# Exploring substitutions in a minibinder against a cytochrome b5 domain

The surface this binder covers is a patch of hydrophobic and aromatic side chains, bordered by charged residues, on a cytochrome b5 domain-containing protein from Mucilaginibacter. The binder, a helical protein of 90 residues, lays its first helix across the patch and its second along one edge.

Target sequence: MSPLPEYTRSQLALRNGQDKPQIWVAYKGIIYNVTESRLWRNGKHYEHWAGQDLTDELKDAPHTDTVFEKFEKVGVLRI

Starting binder sequence: SEDEREIRRLLRRATILFLVSMSALEAASGKALSDAVADRLLRRFGRAVARAVRRARRRGGAAGAKRALRRIMQMSPEEMLDWVLRDDDQ

Backbone model:
Amino acid sequence: MSPLPEYTRSQLALRNGQDKPQIWVAYKGIIYNVTESRLWRNGKHYEHWAGQDLTDELKDAPHTDTVFEKFEKVGVLRI
Amino acid sequence: SEDEREIRRLLRRATILFLVSMSALEAASGKALSDAVADRLLRRFGRAVARAVRRARRRGGAAGAKRALRRIMQMSPEEMLDWVLRDDDQ
């Protein structure tokens, strides 16, 4: 069994496509790699979401529980 | 003000939800969007949201703007795409 690595919010924040080339987001404790998504890359221009925990941002919206399943899980978010 | 901070927060949430929704539709289609199509969808979203919020603010002030943003966030991915593609320039 190989558990996913744990990252702090500060470590997550570096994966914003500028400080580091990766673009990661967290959702419900899991960190997902969205670097190769053209939607997410182009979406960087429209709000500061890259490298952030999006759980609270999406909590009241329907249809969000499965939307990150297609992205690679790269870690778990440490509180 | 508190109202303006909440409006900005809701706008951020709506934008993130749009990205999530379009990613879900992209995955369901089995075909990756080009940079040009992704950019076009995001530009249309920005215009559609700005128009909806502006109209709602005229009718009901900050409370109207908040209600409009919350309504947008309740749309399904298909509803958001349809809404964004309704380019009514008339």

All structures and binding effects described here are computed predictions, not experimental measurements. Each mutant is built from and compared with the parent sequence, the best design up to that point. Substitutions are always in the binder.

## Met73Gln

Met73, in the third helix, grazes target Pro62. Replacing it with glutamine is predicted to leave binding about the same. Gln73 has no lasting contact with the target, suggesting that this position contributes little. The parent sequence stays as it is.

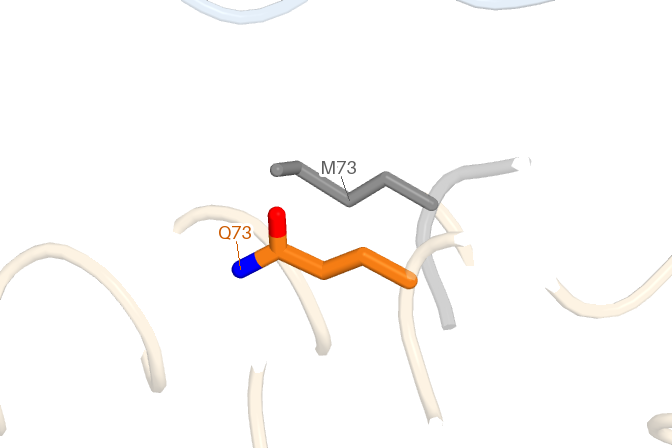
Met73Gln, with the old side chain gray and the new one orange; target residues, blue in these close-ups, are too distant to be drawn here. Dashes in these pictures mark polar contacts in a single prediction; the description keeps to bonds found in a majority of the models.

## Leu33Ser and Met73Gln

Leu33, in the loop after the first helix, rests against target Leu39 and makes a backbone hydrogen bond to target Arg38. It becomes serine, while Met73, beside target Pro62, again becomes glutamine. The pair is predicted to boost binding greatly, and this mutant becomes the parent sequence.

Ser33 only brushes target Arg38, while binder Arg13 trades its salt bridge with target Glu57 for one with Asp60. Since Met73Gln alone made little difference, Leu33Ser is the likely source of the gain. Its contacts do not explain why, though a small polar residue may suit the loop better.

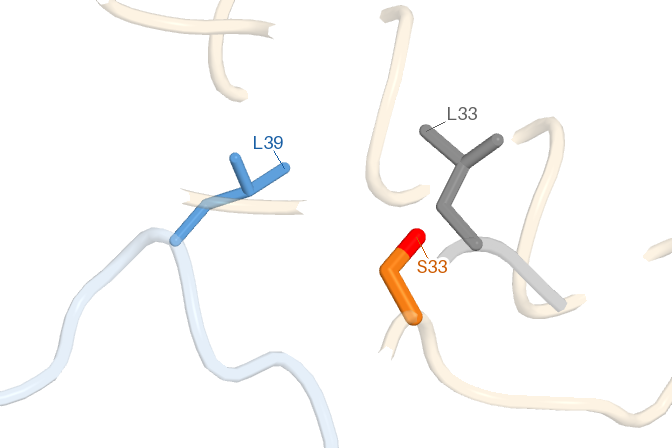
Leu33Ser, shown with target Leu39.

## Ser23Gln

Ser23, in the first helix, hydrogen bonds to target Ser37 and Trp40 and touches Phe71. Glutamine here is predicted to weaken binding. It keeps the bond to Trp40 and reaches the backbone of target Val67, but loses Ser37, and the binder moves. The site seems to favor a short polar side chain.

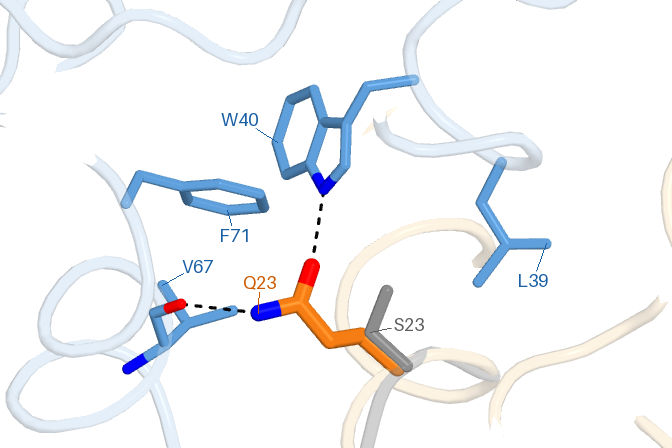
Ser23Gln with target Leu39, Trp40, Val67 and Phe71, the old binder superimposed on the new pose.

## Leu17Phe

Leu17 lies against target Leu58 and Ala61. With phenylalanine in its place, the binder is much less likely to bind, by the model. The ring meets target Ala61 and Pro62 but leaves Leu58, and the binder is displaced. Both side chains are hydrophobic, so shape is the probable problem.

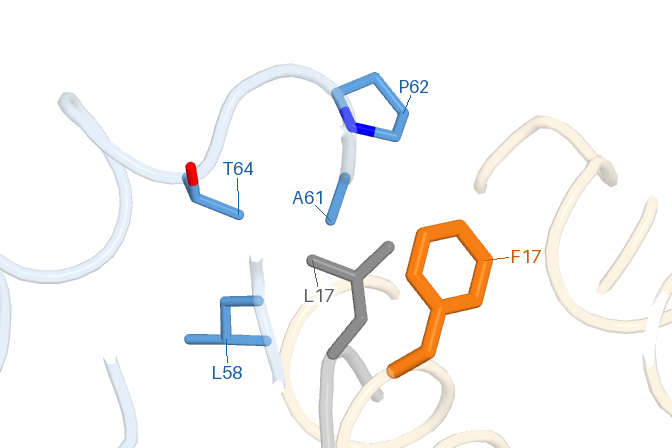
Leu17Phe among target Leu58, Ala61, Pro62 and Thr64.

## Ala28Pro and Ala38Gly

Ala28 skims target Lys70, and Ala38, in the second helix, sits against target Arg38 and Leu39. Changing them to proline and glycine is predicted to diminish binding sharply. Pro28 has no stable contact, Gly38 hardly reaches Leu39, and the binder shifts. Both new residues tend to destabilize helices, so either could be responsible.

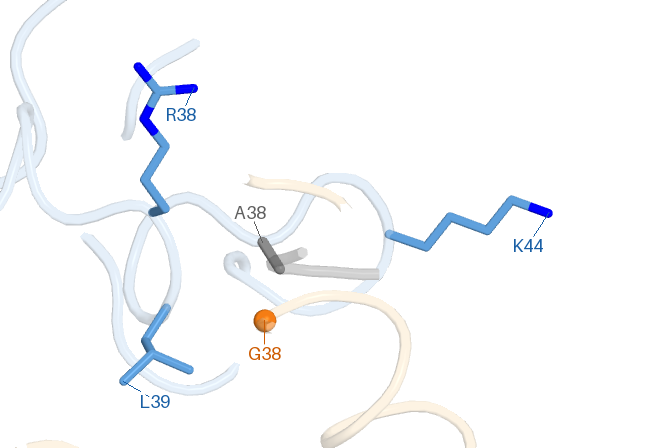
Ala38Gly beside target Arg38, Leu39 and Lys44.

## Arg13Lys and Val20Ala

Arg13 pairs with target Asp60 and hydrogen bonds to the backbone of Glu57, while Val20 nestles among target Trp40, Leu58, Val67 and Phe68. Lysine and alanine at these positions are predicted to weaken binding.

Lys13 keeps the salt bridge but not the backbone bond, Ala20 reaches only Val67, and the binder repositions. An underfilled hydrophobic pocket is a plausible cause, though the two substitutions cannot be separated.

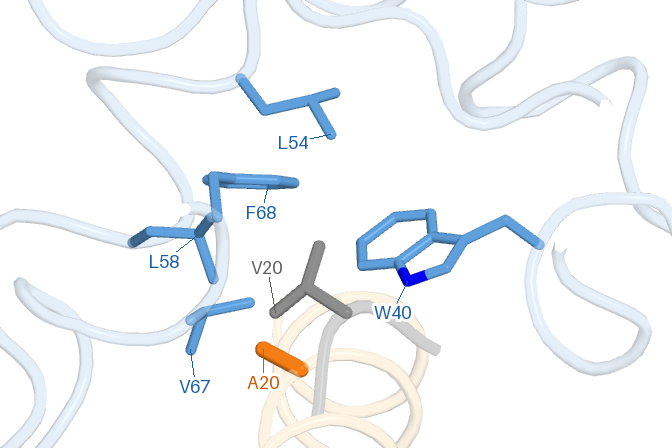
Val20Ala with target Trp40, Leu54, Leu58, Val67 and Phe68.

## Val20Phe and Ala38Tyr

Aromatic residues replace Val20, in its hydrophobic pocket, and Ala38, against target Arg38 and Leu39. By the model, this mutant is far less likely to bind. It cannot be placed reliably on the target, so its contacts are unknown. Either ring may be too bulky for its site.

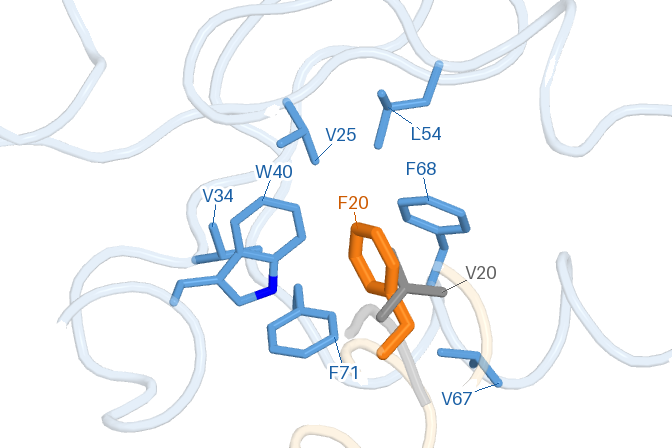
Val20Phe with target Val25, Val34, Trp40, Leu54, Val67, Phe68 and Phe71.

## Arg13Leu and Ala27Glu

Leucine replaces Arg13, the partner of target Glu57 and Asp60, and glutamate replaces Ala27, which contacts target Lys70 and Phe71. Together they are predicted to diminish binding.

Glu27 keeps the same neighbors without forming a salt bridge. Leu13 touches target Leu58, and binder Arg9 takes over the pairing with Asp60. Removing a positive charge from this acidic edge may be costly, but Glu27 could also contribute.

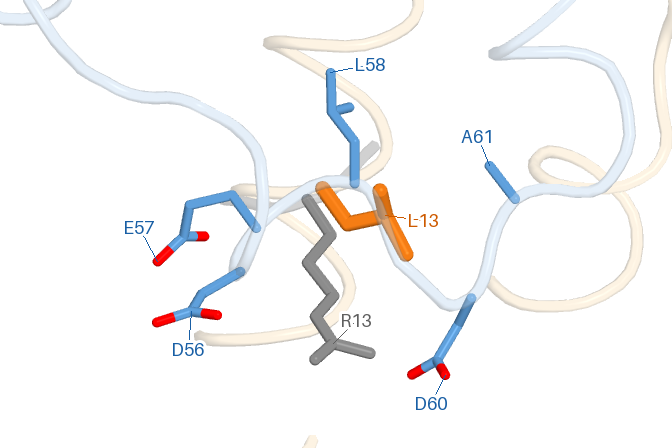
Arg13Leu near target Asp56, Glu57, Leu58, Asp60 and Ala61.

## Leu19Ile

Leu19 leans on target Trp40 and Tyr46. Its isomer isoleucine is predicted to weaken binding. Ile19 touches target Leu39, Trp40 and Trp49, but both it and binder Thr15 lose Tyr46. Branching next to the backbone may fit this part of the helix poorly.

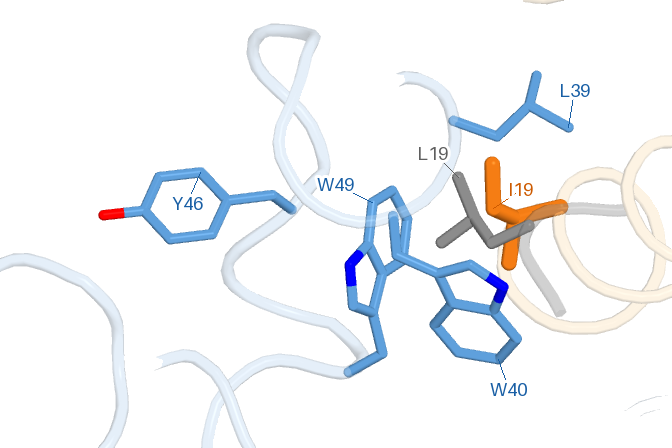
Leu19Ile among target Leu39, Trp40, Tyr46 and Trp49.

## Ser21Val and Met22Asp

Ser21, in faint contact with target Val67, becomes valine, and Met22, which covers target Leu39, becomes aspartate. A steep loss of binding is predicted, and no dependable arrangement of the complex emerges. A charge beside Leu39 could be unfavorable, and both new residues are mediocre helix formers, but the cause remains uncertain.

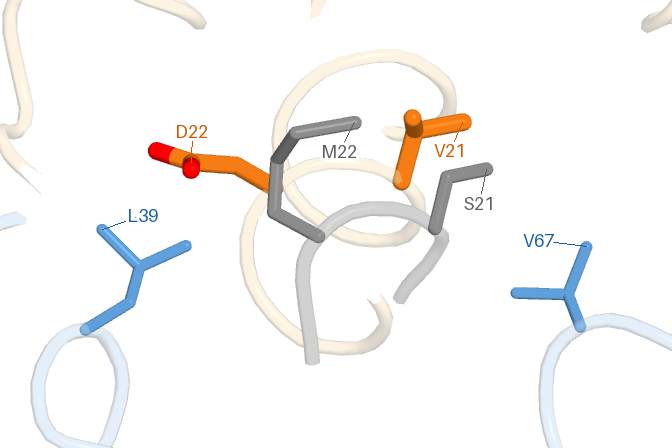
Ser21Val and Met22Asp, shown with target Leu39 and Val67.

## Ala24Val and Pro77Val

Ala24 fits against target Val67, Lys70 and Phe71, and Pro77, in the fourth helix, also meets Val67. Valine at both positions is predicted to diminish binding greatly.

Val24 keeps its neighbors and Val77 only grazes Val67, while binder Val20 loses target Trp40 and binder Ala27 loses Lys70. Extra bulk at position 24 may lift the first helix, although losing the proline may matter too.

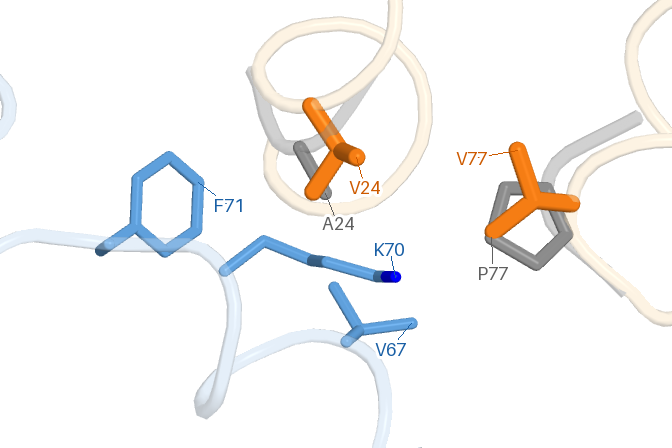
Ala24Val and Pro77Val with target Val67, Lys70 and Phe71.

## Arg12Val and Ser76Thr

Arg12 lies along target Trp49 and forms a salt bridge with Glu57, while Ser76, in a loop, touches target His63. With valine and threonine there, the binder is much less likely to bind, by the model.

Val12 meets only target His48, Thr76 makes no persistent contact, and the binder moves. Losing the arginine's charge and reach is the more obvious explanation, but it is not tested alone.

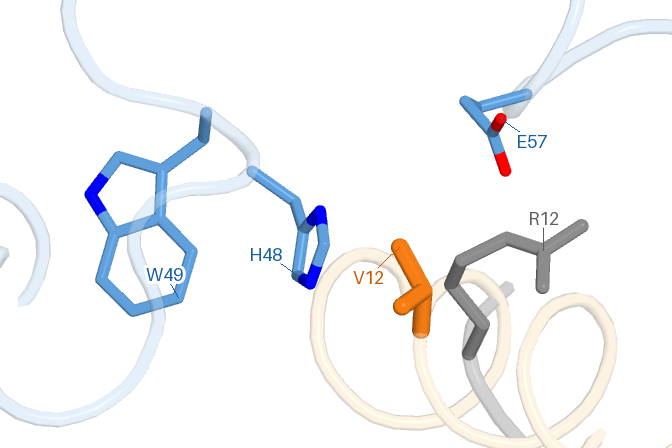
Arg12Val with target His48, Trp49 and Glu57.

## Val20Met and Ser33Gln

Methionine replaces Val20 in the pocket by target Trp40, and glutamine replaces Ser33, which brushes target Arg38. These substitutions are predicted to weaken binding substantially.

Met20 keeps the pocket contacts and adds target Thr64, and Gln33 grazes target Leu39. However, the binder shifts and its Arg13 loses target Asp60. Either longer side chain may disturb the fit, so added contacts need not mean improvement.

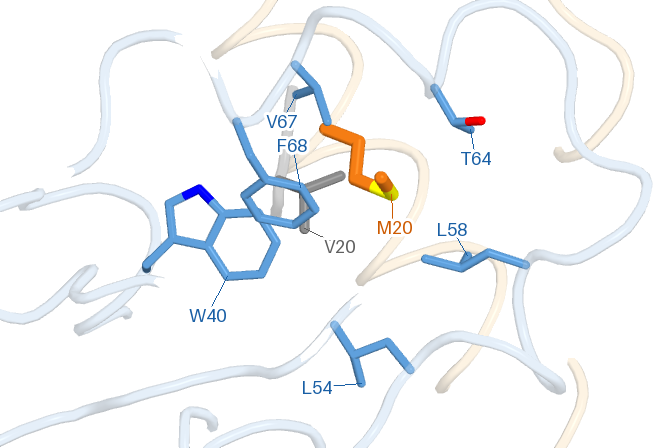
Val20Met among target Trp40, Leu54, Leu58, Thr64, Val67 and Phe68.

## Ala24Gln

Ala24, next to target Val67, Lys70 and Phe71, now changes alone. Glutamine is predicted to diminish binding. It hydrogen bonds to the backbone of target His63 but gives up Lys70 and Phe71 as the binder moves. Together with the valine mutant, this suggests room for only a small side chain.

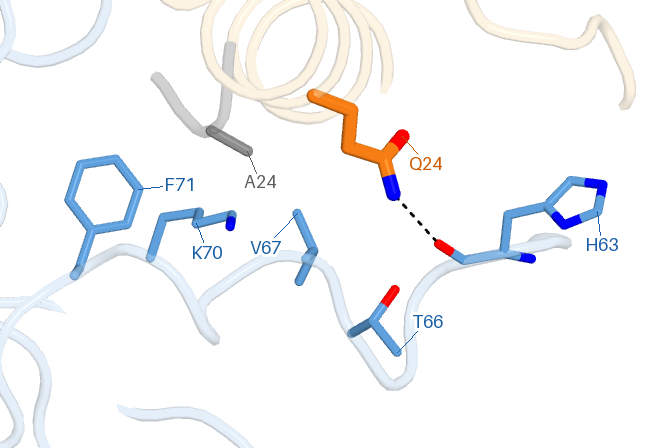
Ala24Gln with target His63, Thr66, Val67, Lys70 and Phe71.

## Ala38Glu

Binder Ala38, against target Arg38 and Leu39, becomes glutamate. The model finds this mutant far less likely to bind. Glu38 touches the same residues but forms no salt bridge with the arginine, and binder Met22 loses Leu39. A larger, charged group probably crowds a site suited to alanine.

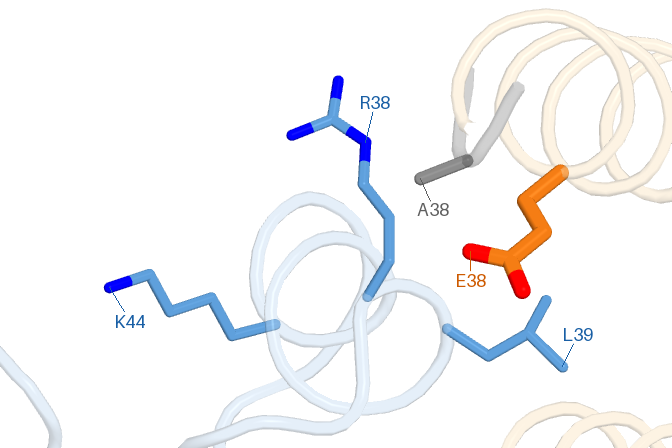
Ala38Glu beside target Arg38, Leu39 and Lys44.

## Ala28Glu

Ala28 makes only glancing contact with target Lys70. Glutamate here is predicted to strengthen binding, and the mutant becomes the parent sequence.

Glu28 forms a salt bridge with Lys70, and binder Arg13 regains its salt bridge with target Glu57. At the rim of the interface, glutamate can probably reach its partner while staying hydrated and, unlike proline, supporting the helix.

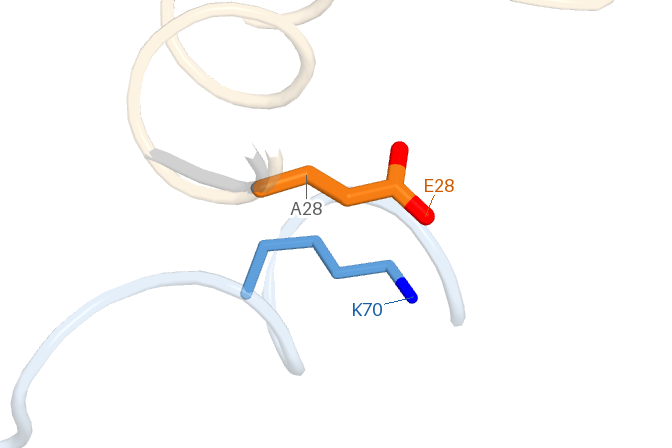
Ala28Glu with target Lys70.

## Leu19His and Asp39Arg

Leu19, now touching target Leu39, Trp40 and Tyr46, becomes histidine. Binder Asp39, which hydrogen bonds to target Asn42, becomes arginine. Predicted binding is essentially unchanged, and neither substitution is kept.

His19 lies against target Trp40, Gly43 and Trp49, and Arg39 preserves the bond to Asn42. A flat ring may be acceptable among these aromatics, though opposing effects could be canceling.

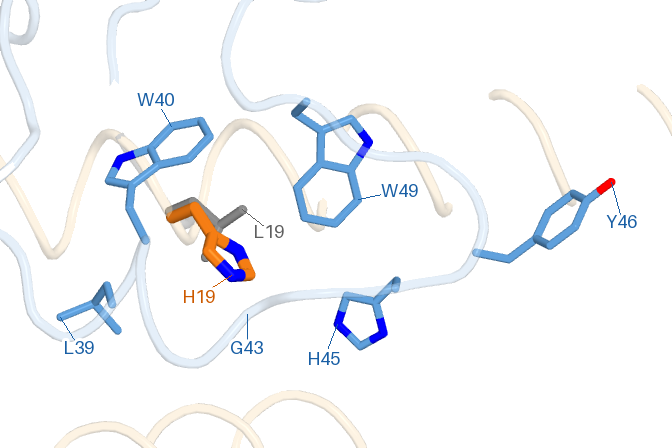
Leu19His among target Leu39, Trp40, Gly43, His45, Tyr46 and Trp49.

## Val20Tyr

Val20, enclosed by target Trp40, Leu58, Val67 and Phe68, becomes tyrosine. This is predicted to weaken binding. Tyr20 reaches target His63 and hydrogen bonds to the backbone of Thr64, but loses Trp40, while binder Ser23 loses its bond to target Ser37. In line with the other variants here, the pocket appears sized for valine.

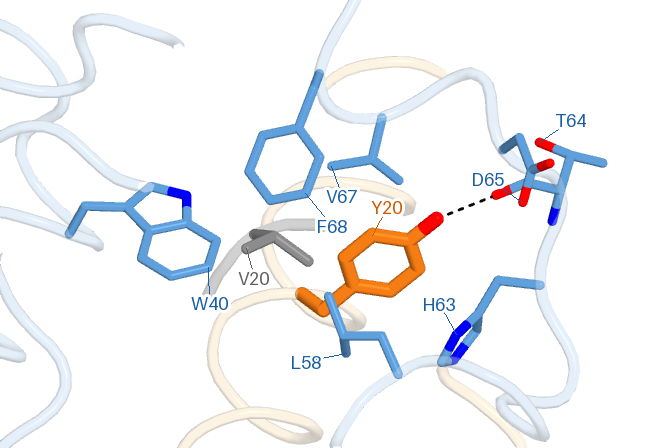
Val20Tyr with target Trp40, Leu58, His63, Thr64, Asp65, Val67 and Phe68.

## Ser33Leu and Met75Glu

Ser33, lightly touching target Arg38, reverts to leucine, and Met75, which skims target His63, becomes glutamate. The combination is predicted to diminish binding severely.

Leu33 recovers its original contacts with target Arg38 and Leu39, Glu75 has no regular partner, and binder Arg13 loses its salt bridge with target Glu57. The result agrees with a preference for serine at position 33, though Glu75 may share responsibility.

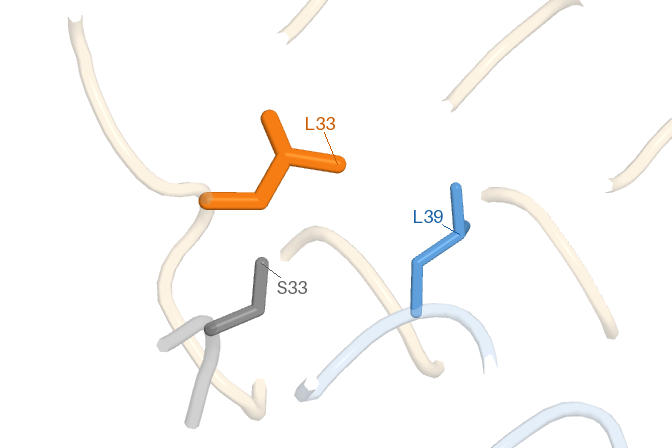
Ser33Leu, shown with target Leu39.

## The resulting design

The best design carries Ala28Glu, Leu33Ser and Met73Gln. It is predicted to bind far better than the starting binder, and its interface is modeled with confidence.

Final binder sequence: SEDEREIRRLLRRATILFLVSMSALEAESGKASSDAVADRLLRRFGRAVARAVRRARRRGGAAGAKRALRRIQQMSPEEMLDWVLRDDDQ

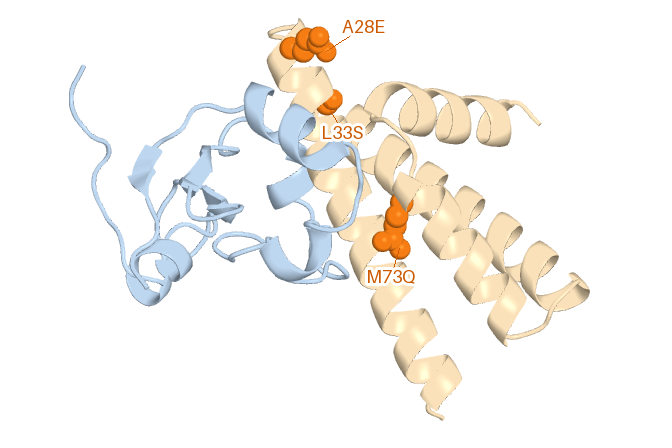
The whole final complex, with the target pale blue, the binder pale orange and the side chains that differ from the start as orange spheres.

## What this target wants from a binder

The predictions favor a helix that presents closely fitting hydrophobic side chains. Binder Ile16, Leu17, Leu19 and Val20 cover the patch around target Trp40, Trp49, Leu58 and Val67. Binder Ala24 and Ala38 appear to need their small size, and Ser23 supplies short hydrogen bonds to target Ser37 and Trp40.

Around this center, the predictions favor complementary charges: binder Arg12 and Arg13 by target Glu57, Glu28 by target Lys70, and Asp35 by target Arg38. Serine is preferred at binder loop position 33, for reasons the contacts leave open, while position 73 accepts methionine or glutamine.

The model disfavors aromatic rings at binder positions 17 and 20, isoleucine at 19, longer side chains at 23 and 24, and glutamate at 38. Paired substitutions also caution against removing the arginines or putting proline or glycine into the contacting helices. A new hydrogen bond is not expected to help if making it disrupts the fit of the first helix.